# Designing an antibody Fv against a Bacillota helix-turn-helix protein

Target, a helix-turn-helix protein from Bacillota (residues unprefixed): MNKNYIQIIRELREDNDYTQQQIAEKLGTSQTMYARYERGASELPIRHLIALSKLYGVSTDYILGLSKSK

Starting Fv (heavy chain H:, light chain L:, each numbered sequentially): VH: QVQLQQSGAEVKKPGESLKISCKGSGYTFTGYAIGWVRQMPGKGLEWMGIIFPDDSDTRYSPSFQGQVTISADKSISTAYMQWSSLKASDTAMYYCARGKYRRIENGFLFFTNKRLIWGQGTMVTVSS VL: DIQMTQSPSTLSASVGDRVTITCRASQSVGALVAWYQQKPGKAPKLLIYQADFLQSGVPSRFSGSESGTEFTLTISSLQPDDFATYYCQQLYDLPLTFGQGTKLEIK

In silico complex, binder last:
Amino acid sequence: MNKNYIQIIRELREDNDYTQQQIAEKLGTSQTMYARYERGASELPIRHLIALSKLYGVSTDYILGLSKSK
Amino acid sequence: QVQLQQSGAEVKKPGESLKISCKGSGYTFTGYAIGWVRQMPGKGLEWMGIIFPDDSDTRYSPSFQGQVTISADKSISTAYMQWSSLKASDTAMYYCARGKYRRIENGFLFFTNKRLIWGQGTMVTVSS
Amino acid sequence: DIQMTQSPSTLSASVGDRVTITCRASQSVGALVAWYQQKPGKAPKLLIYQADFLQSGVPSRFSGSESGTEFTLTISSLQPDDFATYYCQQLYDLPLTFGQGTKLEIK
Repeated sequence: MNKNYIQIIRELREDNDYTQQQIAEKLGTSQTMYARYERGASELPIRHLIALSKLYGVSTDYILGLSKSK
Repeated sequence: QVQLQQSGAEVKKPGESLKISCKGSGYTFTGYAIGWVRQMPGKGLEWMGIIFPDDSDTRYSPSFQGQVTISADKSISTAYMQWSSLKASDTAMYYCARGKYRRIENGFLFFTNKRLIWGQGTMVTVSS
Repeated sequence: DIQMTQSPSTLSASVGDRVTITCRASQSVGALVAWYQQKPGKAPKLLIYQADFLQSGVPSRFSGSESGTEFTLTISSLQPDDFATYYCQQLYDLPLTFGQGTKLEIK
């Protein structure tokens, strides 16, 4: 089973030692909404996918699990 | 307590060899990369290279490739930099720094966060 | 290699001033820029990571920002302890290059 974007964004956040609150603030959303993205309760909007790609310095394809290269 | 302890200051003559060390303590040494930074007197910081101690993968800045050797002995949690023949222009402060990383296909992700730790520096003076 | 062009090289300012230091990356590095403070004879101290996250224990008068490939360190009200040399570094790709440095001097 390939990683899905939920697992990838969680790992990127944890490797950087960010809290969900810190990422939510960076995205302009609530910690509660961001937590829903990380557990799959709400789908990640494209604007946030783009913002996370920039924040972590990886491609959108890397986050989506479509590429193993950044 | 996470620390990088570097070896003491060195005074050398041109043509001599030298090996300086950077010992990590308080953390799992093989879980982090060790980078090396040169600072010549009165000058800025220069990134020299990096070692990944788990498999000894070593990468150099083009400016330093072939000029120094970076190595590690993970059994004693220590990284090294060595010169086979010192020049006066090698006079500088040398820092080691650890950083968190993840291997990916054809590269690395580096994490700029509070897990970044610097050693105290080793002053190397090379003069006749 | 990614170049980090830091400006100014030297900045003279007075206590209480707002100061701004800039780095420009030669290509996109995402938000993967760190800022360091260095005092003579000491190792660099991390101030800002990921362009605008404040490191623990660093006073809130320090802040970072980014726009495209331009990264900025700001000190909102300069204090005596802030006279030092400042460096940016990109951590996007090897070699992990530094800017040339900015020496912040008392006016």

All structures and outcomes here come from computation, not from experiment.

## The heavy-chain loop around D15 and N16

Problem 1. Evaluate the effect of H:G99→R + H:F111→I on affinity for the target.

Solution. Predicted affinity decreases sharply. In the starting CDR-H3 loop, H:F111 rests against D15 and N16, while H:G99 makes no lasting target contact. The candidate cannot be placed reliably, so contacts offer no explanation, though arginine may distort a loop shaped around glycine. The start remains the running best, which only an improvement replaces.

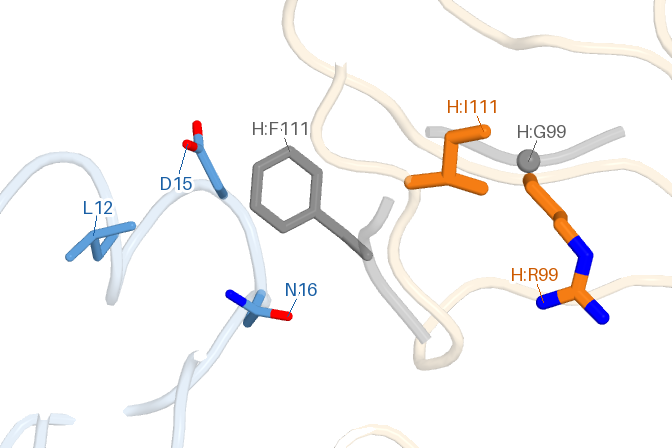
H:F111→I and H:G99→R near L12, D15 and N16, with old side chains gray, new ones orange and target residues blue. In every panel, a dashed line is a polar contact in that particular model; the text follows the consensus of the predictions, so the two can differ.

Problem 2. Does H:I104→V + H:R115→E cost us anything in binding?

Solution. No, predicted binding holds. The smaller valine still lies against Y62 and K70. Reversing the charge at H:115 removes a salt bridge to D17, perhaps offset by new loop contacts with D15 and S69. Neither swap is kept.

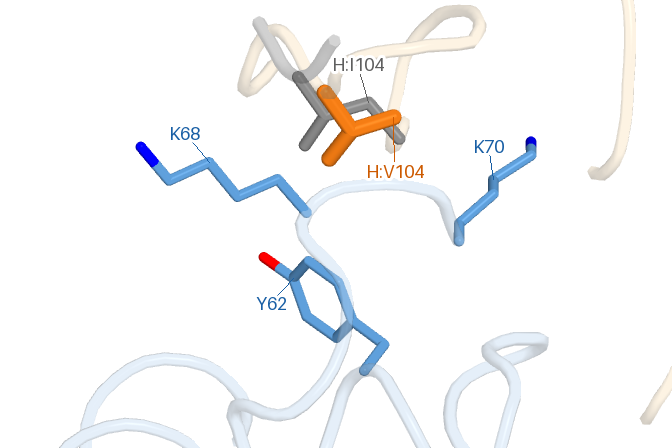
H:I104→V beside target Y62, K68 and K70.

Problem 3. Would H:E105→N + H:F111→Y bind any differently from the running best?

Solution. Yes, it is predicted to bind more weakly. H:105 keeps its backbone hydrogen bond with K68, and tyrosine preserves the packing on D15 and N16 while adding a hydrogen bond to D15. These contacts do not explain the decline.

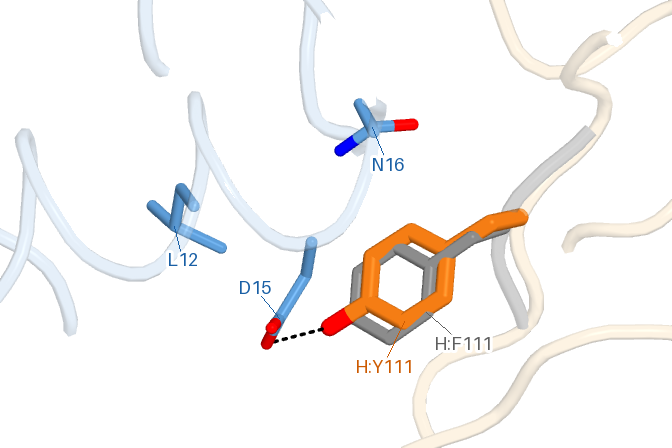
H:F111→Y beside target L12, D15 and N16.

Problem 4. Characterise the binding outcome of H:F111→Y + L:F53→I.

Solution. Modelled binding is severely impaired. Tyrosine again bonds to D15. In CDR-L2, the L:F53 ring spans Y18, Q22 and K26, whereas isoleucine reaches only Y18. The hydrogen bonds from L:A31 to K54 and L:Q50 to N16 also disappear, suggesting that the light chain sits less snugly.

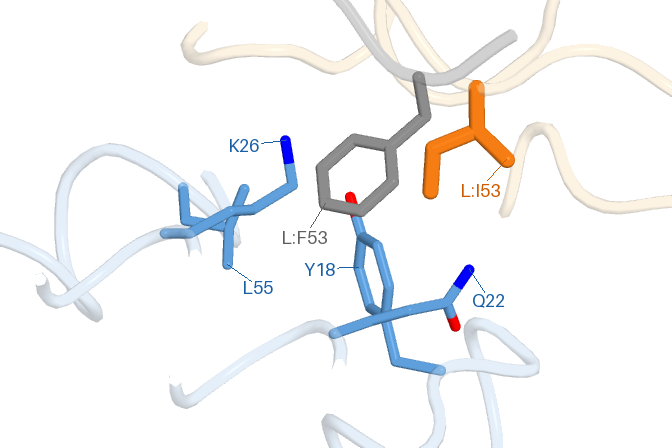
L:F53→I beside target Y18, Q22, K26 and L55.

Problem 5. Evaluate the effect of H:R102→G + H:F111→H + L:Y92→T on affinity.

Solution. Computed affinity falls steeply, and no dependable binding geometry emerges. The swaps replace the arginine that forms a salt bridge with D15, the ring on D15 and N16, and the CDR-L3 tyrosine against G57 and K70. Any of these could matter.

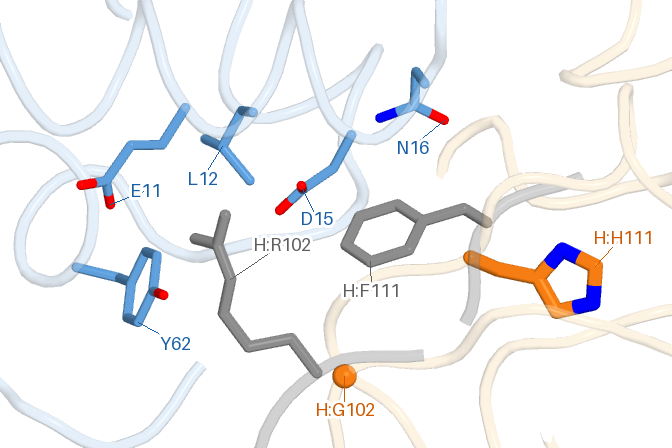
H:R102→G and H:F111→H, laid onto the earlier design's pose, near target E11, D15 and N16.

## The light chain around Y18

Problem 6. Does H:L109→V + L:Q50→F cost us any binding?

Solution. Yes, predicted binding weakens. H:L109 reaches V58, Y62 and K70, but the shorter valine touches only V58. Phenylalanine at L:50 lies against Y18, K26, L55 and Y56, yet gives up glutamine's hydrogen bonds to N16 and Y18. Broader packing may be a poor trade for those polar partners.

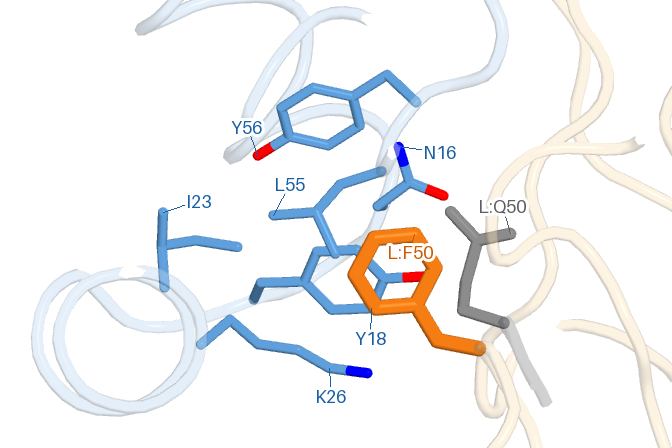
L:Q50→F among target N16, Y18, K26, L55 and Y56.

Problem 7. Would H:R102→H + H:N113→Y + L:Q50→I + L:F53→Y bind any differently from the running best?

Solution. Yes, far more weakly in the prediction, with no trustworthy placement. Histidine is a poor substitute in the D15 salt bridge, isoleucine cannot reproduce glutamine's hydrogen bonds, and tyrosine may not fit where H:N113 meets the N16 backbone. These explanations remain conjecture.

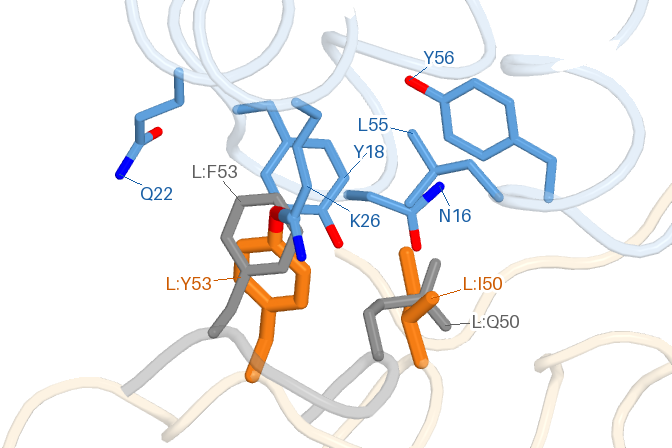
L:F53→Y and L:Q50→I near target N16, Y18, Q22 and K26.

Problem 8. Characterise the binding outcome of H:F111→I + L:Y49→M.

Solution. Predicted binding improves, and this candidate becomes the running best. Isoleucine still sits on D15 and N16, methionine at framework position L:49 still meets Y18, and L:F53 loses Q22. The contacts show no clear source for the gain. Since H:F111→I is tolerated here, H:G99→R is the likelier cause of the first candidate's decline.

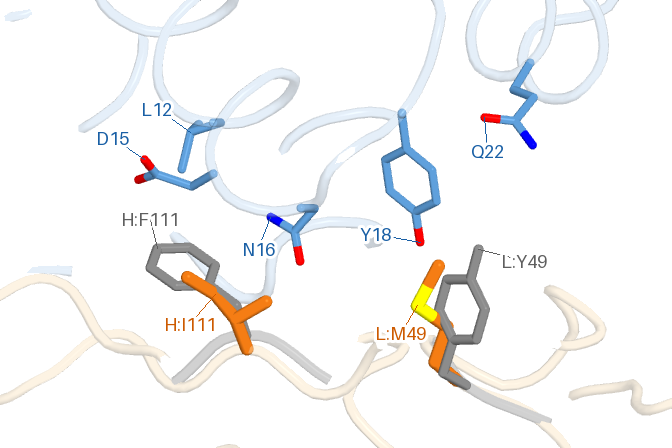
H:F111→I and L:Y49→M near target D15, N16 and Y18.

Problem 9. Evaluate the effect of H:I104→V + H:N106→D + L:Q50→N on affinity.

Solution. Predicted affinity increases, and all three swaps carry forward. Valine retains Y62 and K70. Aspartate trades a hydrogen bond to S69 for packing there and a bond to the K70 backbone, and its charge may suit this lysine-rich tail. At L:50, glutamine in the previous running best bonds to N16 and merely touches Y18, while the shorter asparagine bonds to both.

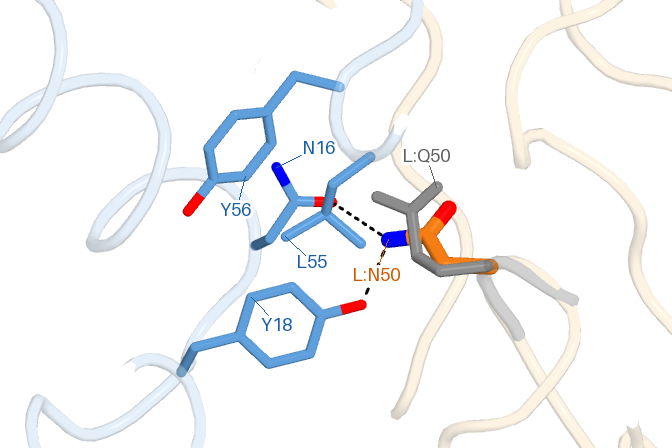
L:Q50→N beside target N16, Y18, L55 and Y56.

## The acidic patch and the target's C-terminal tail

Problem 10. Does H:R102→K + H:F108→Q + H:N113→A cost us anything in binding?

Solution. Yes, much of the modelled binding is lost. Lysine pairs with E11 as well as D15, and glutamine bonds to the K70 backbone. However, alanine abandons the hydrogen bonds of H:N113 to N16 and D17, while H:E105 and H:D106 lose theirs to the tail's backbone. These losses plausibly outweigh the added salt bridge.

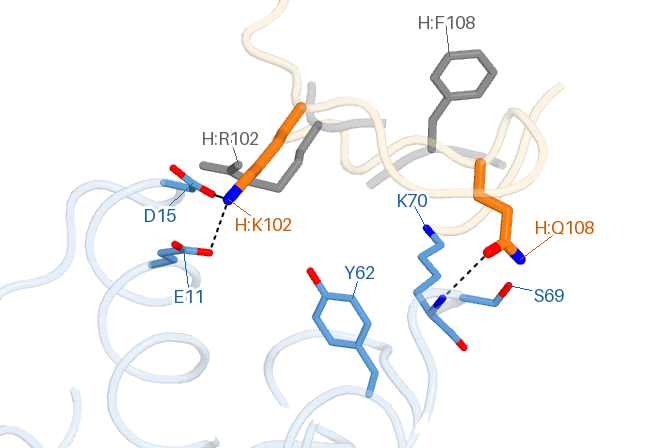
H:R102→K and H:F108→Q near target E11, D15, S69 and K70.

Problem 11. Would H:R102→H + H:D106→E + H:K114→H + L:G30→L bind any differently from the running best?

Solution. Yes, binding is expected to be far weaker. In the running best, H:R102 pairs with D15, H:D106 holds the tail, H:K114 leans on D17 and L:G30 grazes K54. The candidate's position is too uncertain to reveal new contacts, but replacing H:R102 again accompanies a large drop.

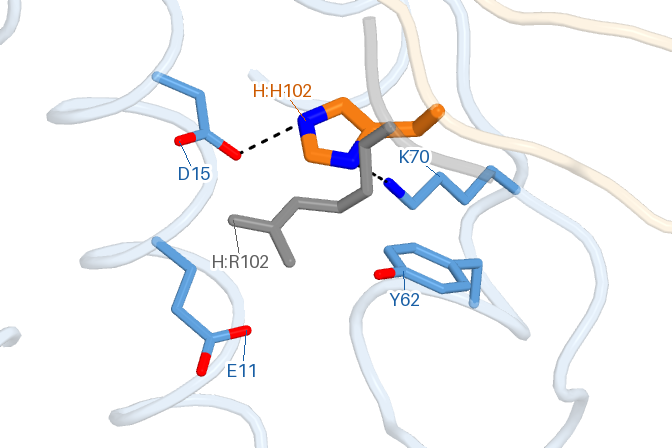
H:R102→H near target E11, D15, Y62 and K70.

Problem 12. Characterise the binding outcome of H:V104→Y + H:D106→L + L:D52→Y + L:F53→W.

Solution. Computed binding is badly impaired. Tryptophan keeps the contacts with Y18, K26 and L55, but L:Y52 replaces a salt bridge to K26 with packing. H:Y104 bonds to Y62 and leaves K70, H:L106 only brushes S69, and H:E105 loses its backbone bond with K68. The added bulk may push the loop off the tail.

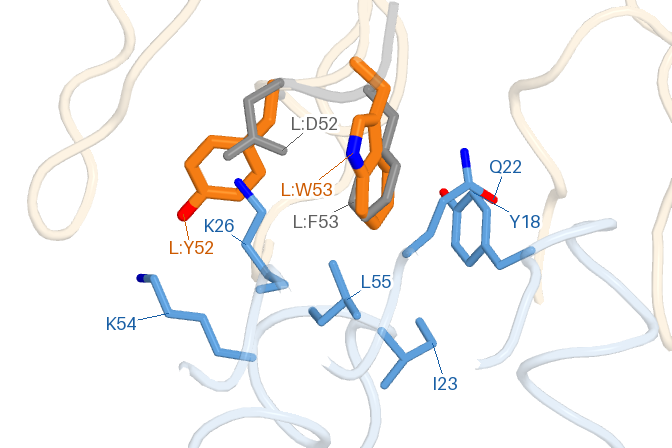
L:F53→W and L:D52→Y near target Y18, K26 and L55.

Problem 13. Evaluate the effect of H:R115→E + L:D52→S on affinity.

Solution. There is no discernible effect on predicted affinity, so neither swap is kept. Glutamate puts a like charge near D17, where arginine forms a salt bridge, and serine turns the salt bridge with K26 into a hydrogen bond. These charge pairs appear dispensable, although a new bond from H:K100 to the D15 backbone may compensate.

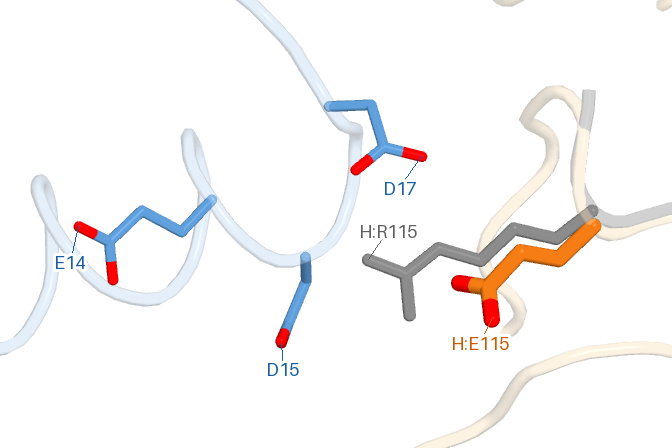
H:R115→E beside target E14, D15 and D17.

Problem 14. Does H:R102→N + H:V104→I + H:F108→Q cost us any binding?

Solution. Yes, predicted binding drops heavily, leaving no reliable bound arrangement. Isoleucine at H:104 fits against Y62 and K70 in earlier designs, so suspicion falls on the other swaps. Neutral asparagine cannot form the D15 salt bridge, and glutamine may unsettle the backbone with which H:F108 holds K70.

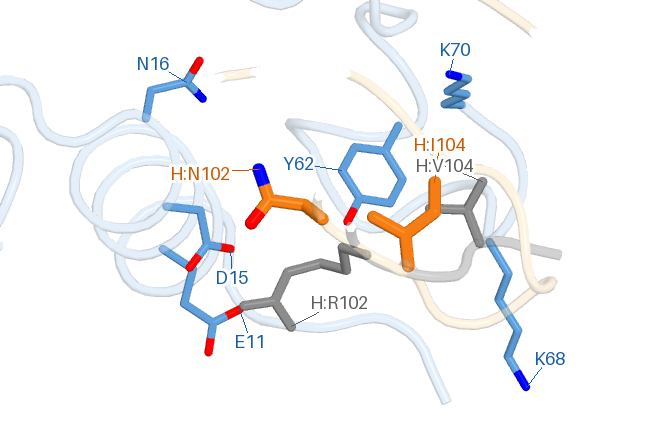
H:V104→I and H:R102→N near target D15, Y62 and K70.

Problem 15. Would H:L109→F + H:I111→N + L:F53→L + L:Y92→W bind any differently from the running best?

Solution. Yes, much more weakly, as modelled. The larger side chains add contacts, with H:F109 reaching L12 and L:W92 bonding to the G57 backbone. But H:N111 leaves D15, L:L53 leaves K26 and L55, and the backbone bond between H:E105 and K68 breaks. The local gains apparently cannot cover these losses.

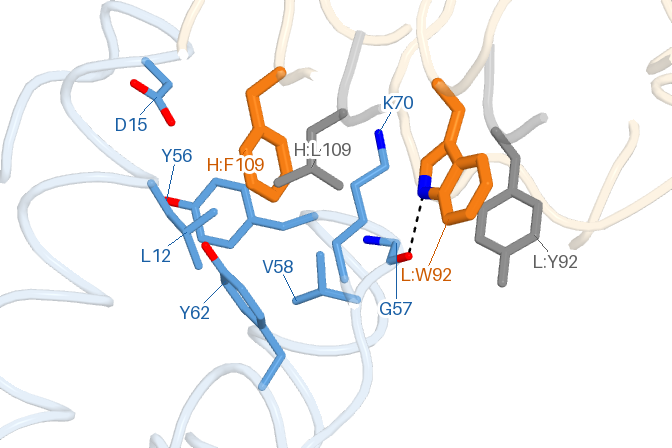
H:L109→F and L:Y92→W near target L12, G57, V58, Y62 and K70.

## The surface around D17, Y18 and K26

Problem 16. Characterise the binding outcome of H:T112→G + H:R115→E + H:L116→N + L:D52→S.

Solution. Predicted binding improves, and all four swaps enter the running best. As in Problem 13, the D17 salt bridge goes, serine bonds to K26 and H:K100 gains the D15 backbone. The difference therefore points to H:T112→G, H:L116→N or both. Neither original residue steadily touches the target, and of their replacements only glycine even grazes N16, so the benefit may come through loop shape.

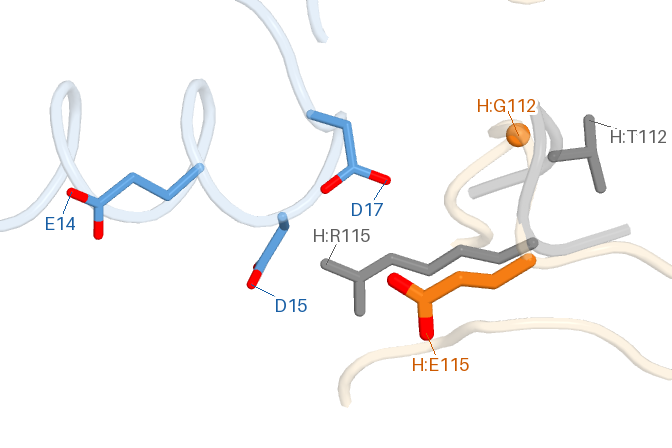
H:R115→E and H:T112→G near target E14, D15 and D17.

Problem 17. Evaluate the effect of H:E115→N + L:L32→R + L:M49→Y on affinity.

Solution. Expected affinity decreases greatly. Asparagine gains a hydrogen bond to D17, and tyrosine meets Y18 more fully than methionine, though L:Y92 stops packing against K70. Arginine in CDR-L1 occupies leucine's place on Y56 and G57. Holding a charge against that uncharged patch may be costly, but the swap is not tested alone.

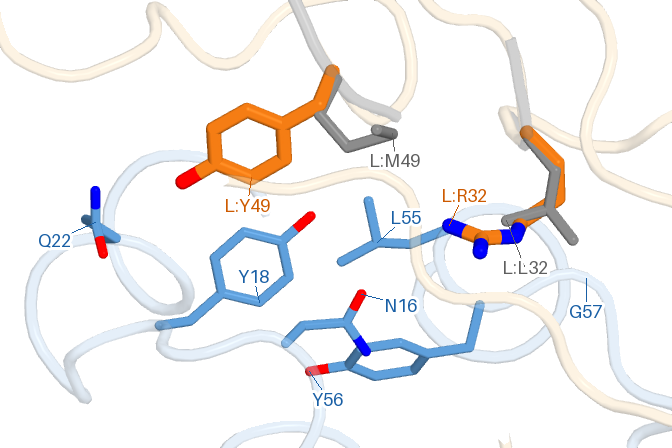
L:L32→R and L:M49→Y near target Y18, Y56 and G57.

Problem 18. Does H:I111→T + L:F53→L cost us anything in binding?

Solution. Yes, the predicted loss is large. Threonine stays against D15 and N16 and bonds to the D15 backbone, but H:K100 loses its own bond there. Leucine again keeps Y18 while missing K26 and L55, suggesting that it lacks the ring's reach.

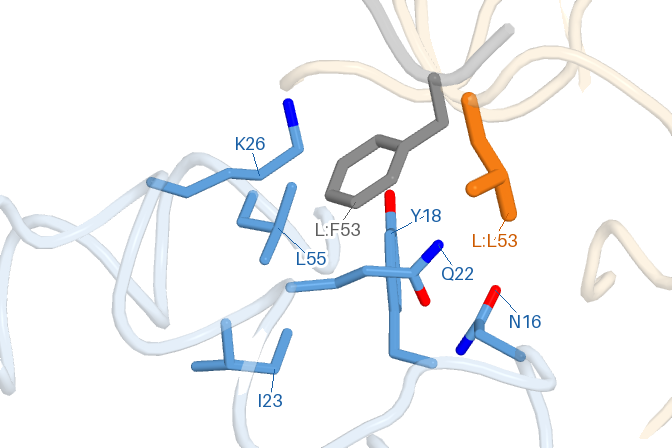
L:F53→L beside target Y18, K26 and L55.

## What the whole interface asks of a binder

The overall best is the candidate from Problem 16, predicted to bind far better than the start. It carries H:I104→V + H:N106→D + H:F111→I + H:T112→G + H:R115→E + H:L116→N + L:Y49→M + L:Q50→N + L:D52→S.

Final Fv: VH: QVQLQQSGAEVKKPGESLKISCKGSGYTFTGYAIGWVRQMPGKGLEWMGIIFPDDSDTRYSPSFQGQVTISADKSISTAYMQWSSLKASDTAMYYCARGKYRRVEDGFLFIGNKENIWGQGTMVTVSS VL: DIQMTQSPSTLSASVGDRVTITCRASQSVGALVAWYQQKPGKAPKLLIMNASFLQSGVPSRFSGSESGTEFTLTISSLQPDDFATYYCQQLYDLPLTFGQGTKLEIK

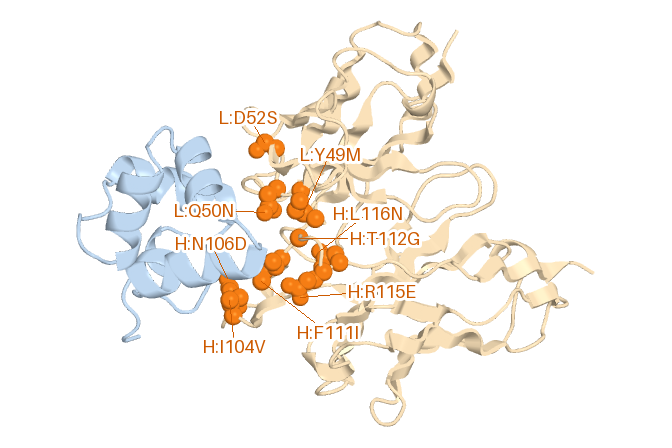
The final complex, with the target pale blue, the binder pale orange and side chains that differ from the start as orange spheres.

Every candidate combines swaps, so preferences at single positions are inferences. Around the target's D15 and N16, the predictions favor arginine at H:102, hydrophobic isoleucine at H:111 and hydrogen-bonding asparagine at H:113, with glycine at H:112 and asparagine at H:116 nearby. Along V58, Y62 and the tail, they favor compact valine at H:104, aspartate at H:106 and leucine at H:109, with the backbone bonds of H:E105 and H:F108 intact.

On the light chain, they favor phenylalanine at L:53 across Y18, K26 and L55, a short amide at L:50 for N16 and Y18, and uncharged packing around G57 from L:L32 and L:Y92. The salt bridges from H:115 and L:52 appear optional.

The predictions argue against replacing H:R102, even with lysine, or L:F53, even with another aromatic. They also disfavor polar groups at H:111, arginine at H:99 or L:32, and extra bulk against the tail.